The antibody Fv examined here covered a surface of the Anaerococcus ComK protein formed mainly by β-strands, together with neighbouring loops and a small part of a helix. All structures and binding outcomes described below were predicted by computation, and none came from an assay.

The target sequence was: MDKVVAILPTIIKGVGIGCEVYTNKKVFVDRRSCEVFLKHMACERSISVKLMHKNIREILKVSRNLPYCIDAFNVFFPFKINQTENDDFRRGFVNCYYVRDIKNSTIILKNGMTLSSLNRDRALKNNFNNASKIMYMKFARDMAKMRRSMDFIDEIAL

The starting heavy and light chains were: VH: QVQLQQSGPELVKPGASVKMSCKASGYNISYHAIGWVKQRTGQGLEWIGEIYPLSGNIYYNEKFKDKATLTADKSSNTAYMQLSSLTSEDSAVYFCARFKSINAYALLYWGQGTTVTVSS VL: DIELTQSPASLSASVGETVTITCRASGNIGGYLAWYQQKQGKSPQLLVYKGKKSADGVPSRFSGSGSGTQYSLKINSLQPEDFGSYYCQHRYLSEPYTFGGGTKLEIK

Modelled complex:
């Protein structure tokens, strides 16, 4: 799968609420809501979203606006797009790895894409900072695991 | 800064075609749709269509689907509109414009306009 | 097939007055409405998007409001530079762009 940059809610005529998936190369529509699509990405890597969010709540000490951590470079945070009580249509998700800047209720991405939010800058920056913390922790754990594997290889190398 | 620079005015004869340009600077044209708007003297704004270079999608107002052809050249960061079979009804100012963001369906950045005059 | 009915078609007002321009949609547009100002011989400029969000650099005297099918642009304490034409516009997802017919604001 191409690198997913953003996942936005959409209405599919005759189907209901799905999502638009923006990658570094293309845009496509999926019949699943944004969060169901994220759960699918997690399931492809044998990750339980329920367990993932439990661990993230403990690390961040927050209960709302939790990021989705698929892997070290695929951590997605929510942002408000629509004023509605329907959670499937209210929020979009953006890959924090691709965020360059946040200003004027706009998320500016490294590839030049921009995304408008109903959140104020402080709320957007808070969600971004939480996702970034999870991203750096995941990266550090992955590097520690890689070092242990290399040390093992060094121990048995002839 | 995002800027859209349009080509200069065109004086053309009925039945001819004209191709105008909209050169983008300050961003990569691939990632944002560019729309085109017609305005006749003393008249309101009419939507012609849009092109989204990343996906290749082009959407035309039904009124203009046989009149206008939208293209984009990613390497020169330029969008184009060709108008065919010109009549006096096509005499207007034509604007290119870009959305504020991917998901804010409002035109924030506008070119200065290209005036087309079809003289008989 | 959303149609926008903009009123009034023209309006005369004095500097310092407060004016309101309205835009009515033929169906619910969910707040996906923008307002533009166009001065004579110039390109349109975005004032308001999503019904009530001000574009960057737009003076606070311009404000948008409304929901569903009924939207308004309010200009408090009119300034000489505010004369010109005003347009509402709707677009959501891949729906066709729809412009209102315009309101010409003339300073008395």
């Amino acid at each position: 799968m191409d690198k997913v940059v953003a996942i936005l809610p959409t209405i599919i005529k005759g189907v209901g609420i799905g999502c638009e998936v923006y990658t570094n190369k293309k845009v496509f529509v999926d019949r699943r809501s944004c969060e169901v699509f994220l759960k699918h990405m997690a399931c492809e890597r044998s990750i339980s979203v329920k367990l993932m969010h439990k661990n993230i709540r403990e690390i961040l000490k927050v209960s709302r606006n939790l990021p989705y951590c698929i892997d070290a470079f695929n951590v997605f945070f929510p942002f408000k797009i629509n004023q509605t009580e329907n959670d499937d249509f209210r929020r979009g998700f953006v890959n924090c790895y691709y965020v360059r800047d946040i200003k004027n209720s706009t998320i500016i991405l490294k590839n030049g894409m921009t995304l408008s939010s109903l959140n104020r800058d402080r709320a957007l920056k808070n969600n971004f900072n939480n996702a970034s913390k999870i991203m750096y922790m995941k990266f550090a754990r992955d590097m520690a695991k890689m070092r242990r594997s290399m040390d093992f290889i060094d121990e048995i190398a002839l | 800064q995002v800027q859209l620079q349009q080509s200069g005015p065109e004086l053309v004869k009925p039945g001819a075609s004209v191709k105008m340009s909209c050169k983008a600077s300050g961003y990569n044209i691939s990632y944002h749709a560019i729309g085109w708007v017609k305005q006749r003297t003393g008249q309101g704004l009419e939507w012609i269509g849009e092109i989204y270079p990343l996906s290749g999608n082009i959407y035309y107002n039904e009124k203009f689907k046989d009149k206008a052809t939208l293209t984009a050249d990613k390497s020169s960061n330029t969008a184009y509109m060709q108008l065919s079979s010109l009549t006096s009804e096509d005499s207007a100012v034509y604007f290119c414009a870009r959305f504020k963001s991917i998901n804010a369906y409002a035109l924030l950045y506008w070119g200065q306009g290209t005036t087309v005059t079809v003289s008989s | 097939d959303i149609e926008l009915t903009q009123s009034p078609a023209s309006l005369s007002a004095s500097v310092g007055e407060t004016v309101t321009i309205t835009c009515r949609a033929s169906g619910n547009i969910g707040g996906y409405l923008a307002w533009y100002q166009q001065k004579q011989g110039k390109s349109p400029q975005l004032l308001v998007y999503k019904g009530k969000k001000s574009a960057d650099g737009v003076p606070s005297r311009f404000s948008g409001s409304g929901s569903g099918t009924q939207y308004s642009l309010k200009i408090n304490s009119l300034q000489p530079e505010d004369f010109g034409s005003y347009y509402c516009q709707h677009r959501y997802l891949s729906e066709p762009y729809t412009f209102g017919g315009g309101t010409k604001l003339e300073i008395k």

Residues were numbered sequentially along each chain. In the starting model, heavy CDR-H3 lay along the target strand from Thr114 to Ser116, while the light chain reached target Ile81, Asn82 and Phe89. Each mutant was compared with the parent sequence, the best design up to that point.

Substitution of heavy serine 101 to threonine, in CDR-H3, improved predicted binding. Both residues touched target Thr114 and Leu115 and hydrogen-bonded to Ser116. Threonine added packing against Ser116, although the bond to its backbone was lost, as was one between heavy Lys100 and target Thr106. The extra methyl group probably fitted the strand more closely while preserving the hydroxyl. This mutant became the parent sequence.

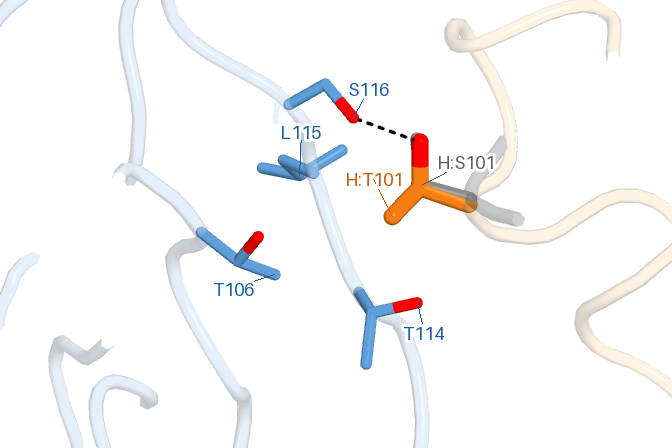
Heavy serine 101 to threonine near target Thr114, Leu115 and Ser116, with the old side chain gray, the new one orange and target residues blue. Here and below, any dashes link polar atoms that lie close in one sampled model; only those that persist from model to model count as bonds in the text.

Heavy lysine 100 to glutamate, combined with light leucine 93 to arginine, made the modelled interaction much weaker. Glutamate bonded to target Ser116, where lysine had only grazed the surface, and arginine lay against target Thr10 instead of Ile11. Reversing one charge or introducing another at a hydrophobic contact could each have been costly. Neither substitution was kept.

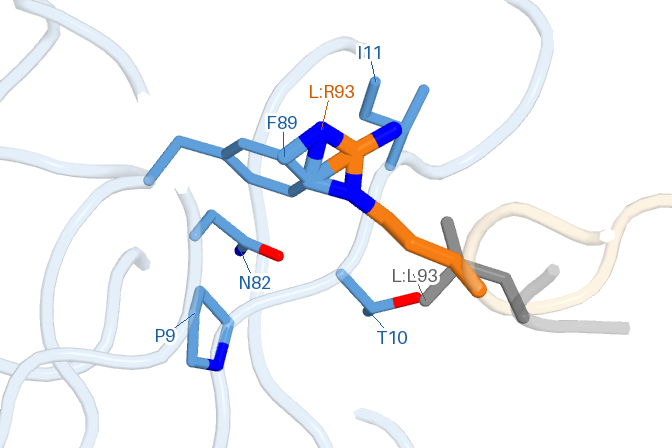
Light leucine 93 to arginine near target Thr10, Ile11 and Phe89.

The calculation favored heavy tyrosine 31 to serine, in CDR-H1. Tyrosine had rested on target Asn111 and Met113 and bonded to the backbone of Asn24, whereas serine settled against Gly112 and Met113. A short side chain plausibly let the loop approach this turn more comfortably. Serine was carried forward.

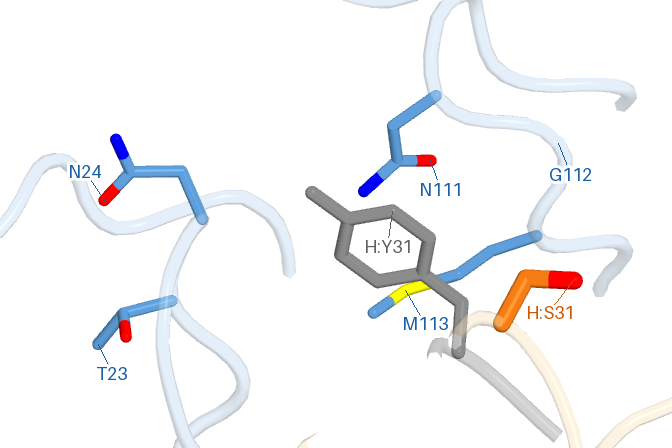
Heavy tyrosine 31 to serine near target Asn24, Asn111, Gly112 and Met113.

Predicted binding fell sharply with heavy serine 31 to leucine and heavy alanine 104 to valine. Leucine added contact with target Asn111, and valine pressed on Ser116, which alanine had scarcely reached. Despite these gains, either larger side chain may have crowded the interface, and the pair was discarded.

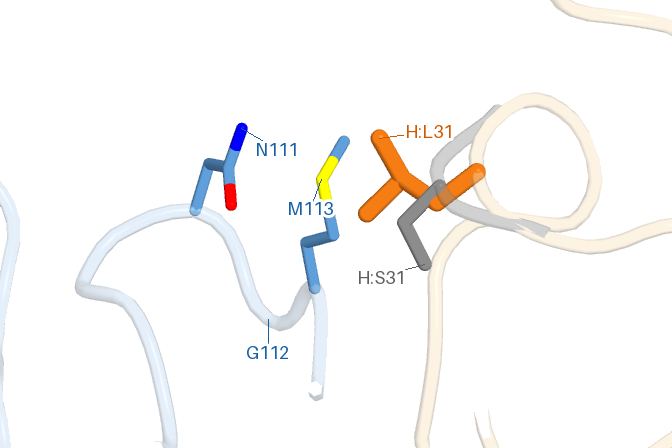
Heavy serine 31 to leucine near target Asn111, Gly112 and Met113.

Heavy lysine 100 to tryptophan with light leucine 93 to arginine was predicted to be very harmful. In the parent sequence, lysine had lain at the margin of target Thr106 and Thr114, and leucine against Thr10. The mutant could not be placed reliably, so its contacts offered no explanation, and it was dropped. Arginine had now appeared in two strongly disfavored pairs, but never alone.

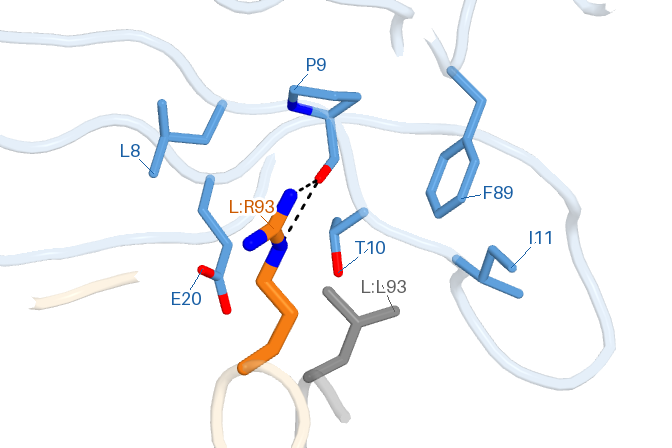
Light leucine 93 to arginine near target Thr10, Ile11 and Glu20.

With heavy tyrosine 52 to phenylalanine and light tyrosine 92 to valine, the modelled interaction became stronger. Phenylalanine kept the ring contact with target Val27, suggesting that the hydroxyl was dispensable. Valine gave up the contact with target Phe89 and made little of its own. Elsewhere, heavy His32, Asn103 and Tyr105 gained contacts with target Thr114, Leu8 and Glu20, respectively. The benefit may have come from this resettling, but could not be assigned to either substitution. Both entered the parent sequence.

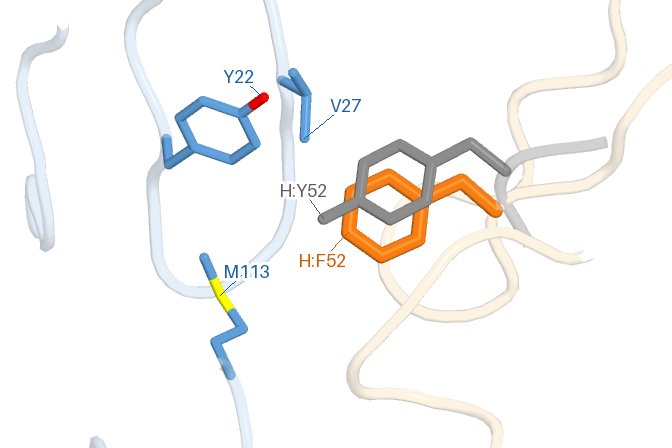
Heavy tyrosine 52 to phenylalanine near target Tyr22, Val27 and Met113.

Light glycine 30 to tryptophan together with light lysine 50 to methionine left predicted binding essentially unchanged. Tryptophan covered target Ile11 and Phe89, which glycine had hardly touched, but methionine could not reproduce the hydrogen bonds from lysine to Asn82 and the Ile81 backbone. Heavy Tyr105 also lost its bond to target Tyr22. Gains and losses may have cancelled, and the parent sequence was retained.

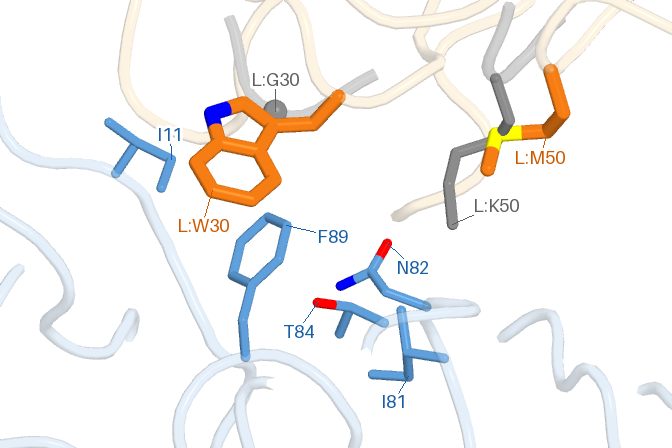
Light glycine 30 to tryptophan and light lysine 50 to methionine near target Ile11, Ile81, Asn82 and Phe89.

Heavy phenylalanine 52 to histidine, in CDR-H2, was expected to hurt binding and was not adopted. The contact with target Val27 disappeared, and histidine found no stable replacement. Its smaller, more polar ring was presumably a poorer partner for valine than the six-membered ring of phenylalanine or tyrosine.

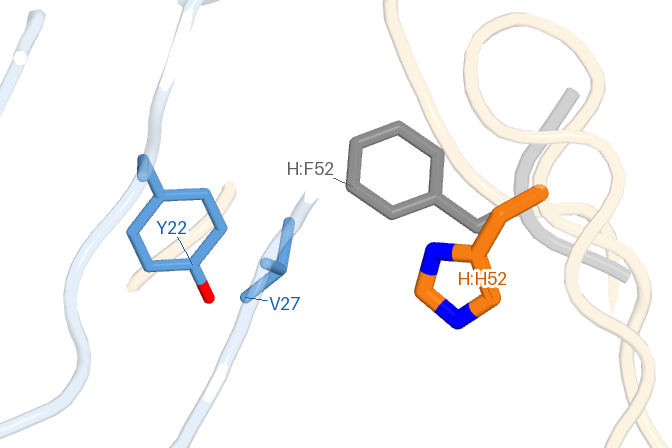
Heavy phenylalanine 52 to histidine near target Tyr22 and Val27.

Heavy serine 31 to glycine, paired with light serine 94 to asparagine, reduced predicted binding. In the parent sequence, heavy Ser31 had by now formed a hydrogen bond to the backbone of target Gly112, while light Ser94 bonded to the backbone of Ile11 and touched Val29. Both replacements lost these bonds and made only faint contact. Either loss could have explained the result, and both serines stayed.

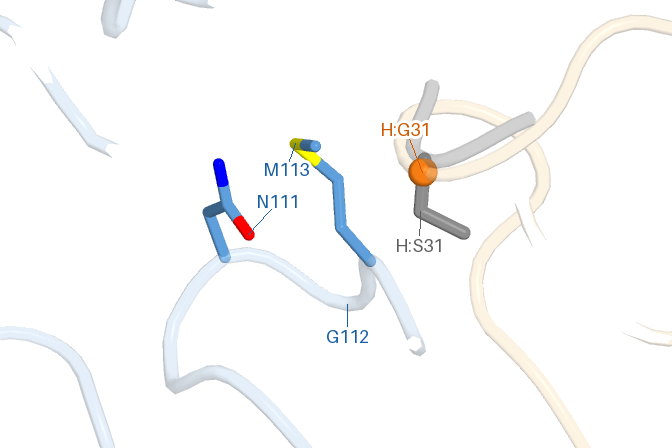
Heavy serine 31 to glycine near target Asn111, Gly112 and Met113.

The calculation strongly disfavored heavy histidine 32 to lysine. Histidine had nestled against target Met113 and Thr114, bonding to both the side chain and backbone of the latter. Lysine merely brushed this region, and heavy Ser31 and Phe52 lost their respective holds on target Gly112 and Val27. The compact ring appeared to supply a bonding geometry that a long, flexible cation could not, and it was retained.

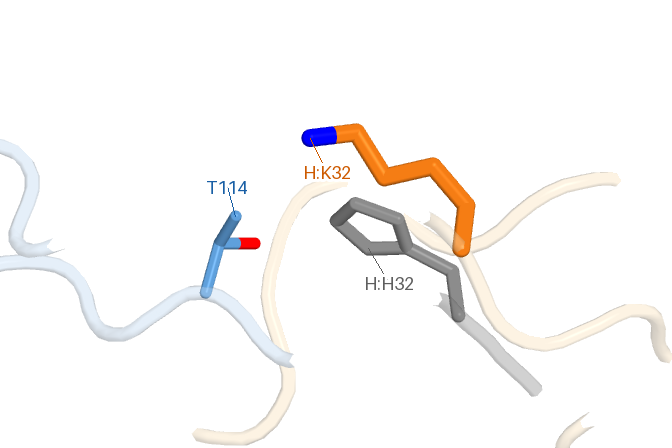
Heavy histidine 32 to lysine near target Thr114, with the old binder laid onto the new pose.

Light glutamate 95 to glutamine was predicted to be harmless but brought no clear gain. Both residues only skirted target Lys13, so the negative charge probably contributed little. The substitution was not carried forward.

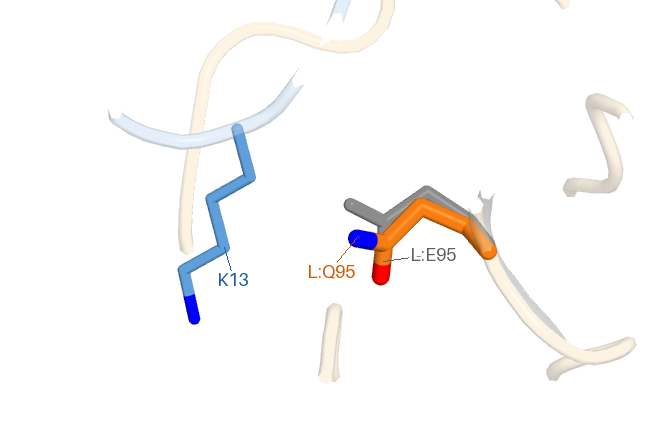
Light glutamate 95 to glutamine near target Lys13.

The modelled interaction weakened with heavy lysine 100 to arginine, which was set aside. Arginine formed a hydrogen bond to target Ser116 that lysine had lacked, so the contacts did not account for the decline. As with glutamate earlier, a new bond from this position did not ensure a better prediction.

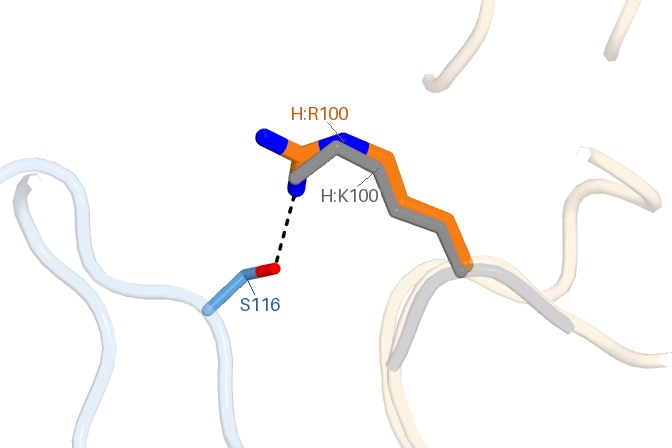
Heavy lysine 100 to arginine near target Ser116.

Reverting heavy serine 31 to tyrosine greatly reduced predicted binding. The ring returned to target Asn111 and Met113, but the bond to Gly112 vanished, and heavy His32 lost its packing and backbone bond with target Thr114. Bulk here seemed to displace the neighbouring residue as well, in keeping with the earlier preference for serine, which remained.

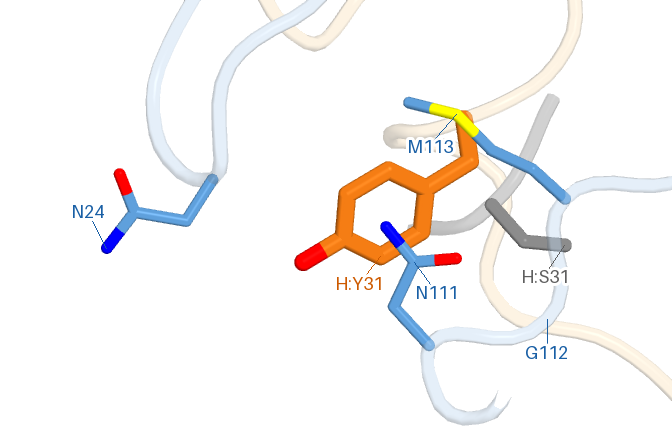
Heavy serine 31 to tyrosine near target Asn111, Gly112 and Met113.

Light asparagine 28 to tyrosine made no appreciable difference to predicted binding. Tyrosine lay more fully against target Ile11, but contacts of heavy Asn103 with target Leu8 and light Leu93 with target Phe28 were lost, perhaps offsetting the gain. The parent sequence was kept.

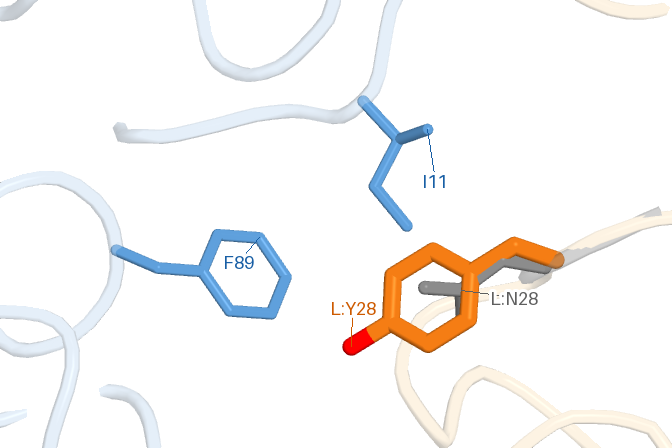
Light asparagine 28 to tyrosine near target Ile11 and Phe89.

The best design therefore carried heavy Ser31, Phe52 and Thr101 and light Val92. Its interface was modelled with confidence, and its predicted binding was far better than that of the starting Fv.

Its sequence was: VH: QVQLQQSGPELVKPGASVKMSCKASGYNISSHAIGWVKQRTGQGLEWIGEIFPLSGNIYYNEKFKDKATLTADKSSNTAYMQLSSLTSEDSAVYFCARFKTINAYALLYWGQGTTVTVSS VL: DIELTQSPASLSASVGETVTITCRASGNIGGYLAWYQQKQGKSPQLLVYKGKKSADGVPSRFSGSGSGTQYSLKINSLQPEDFGSYYCQHRVLSEPYTFGGGTKLEIK

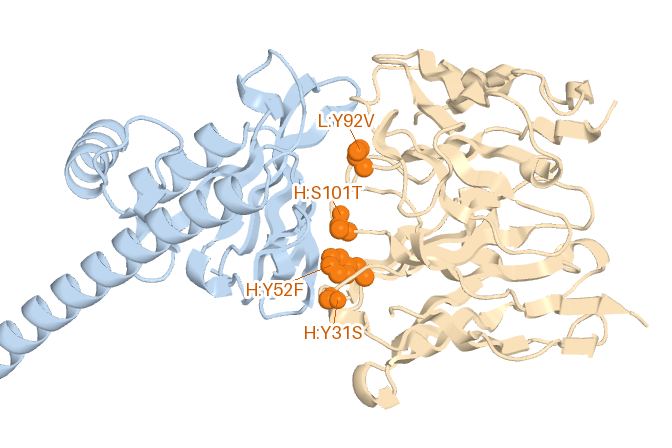
The final complex, with the target pale blue, the binder pale orange and side chains that differ from the start shown as orange spheres.

Overall, the predictions favored a close fit along target Gly112 to Ser116, with a small hydroxyl-bearing residue at heavy 31, histidine at heavy 32 and threonine at heavy 101. Heavy Ile102 and Asn103, which were never varied, added bonds to the backbone of the same strand. Target Val27 was best served by a nonpolar aromatic ring at heavy 52. The favored model also placed heavy Tyr105 in hydrogen bonds with target Glu20 and Tyr22, light Leu93 against target Val27 to Val29, light Ser94 at the target Ile11 backbone and light Lys50 at target Ile81 and Asn82, although none of these was tested alone. Extra aromatic contact with target Ile11 brought no net predicted gain. The calculations argued against bulk at heavy 31, lysine at heavy 32, histidine at heavy 52 and arginine at heavy 100, and, less certainly, against arginine at light 93.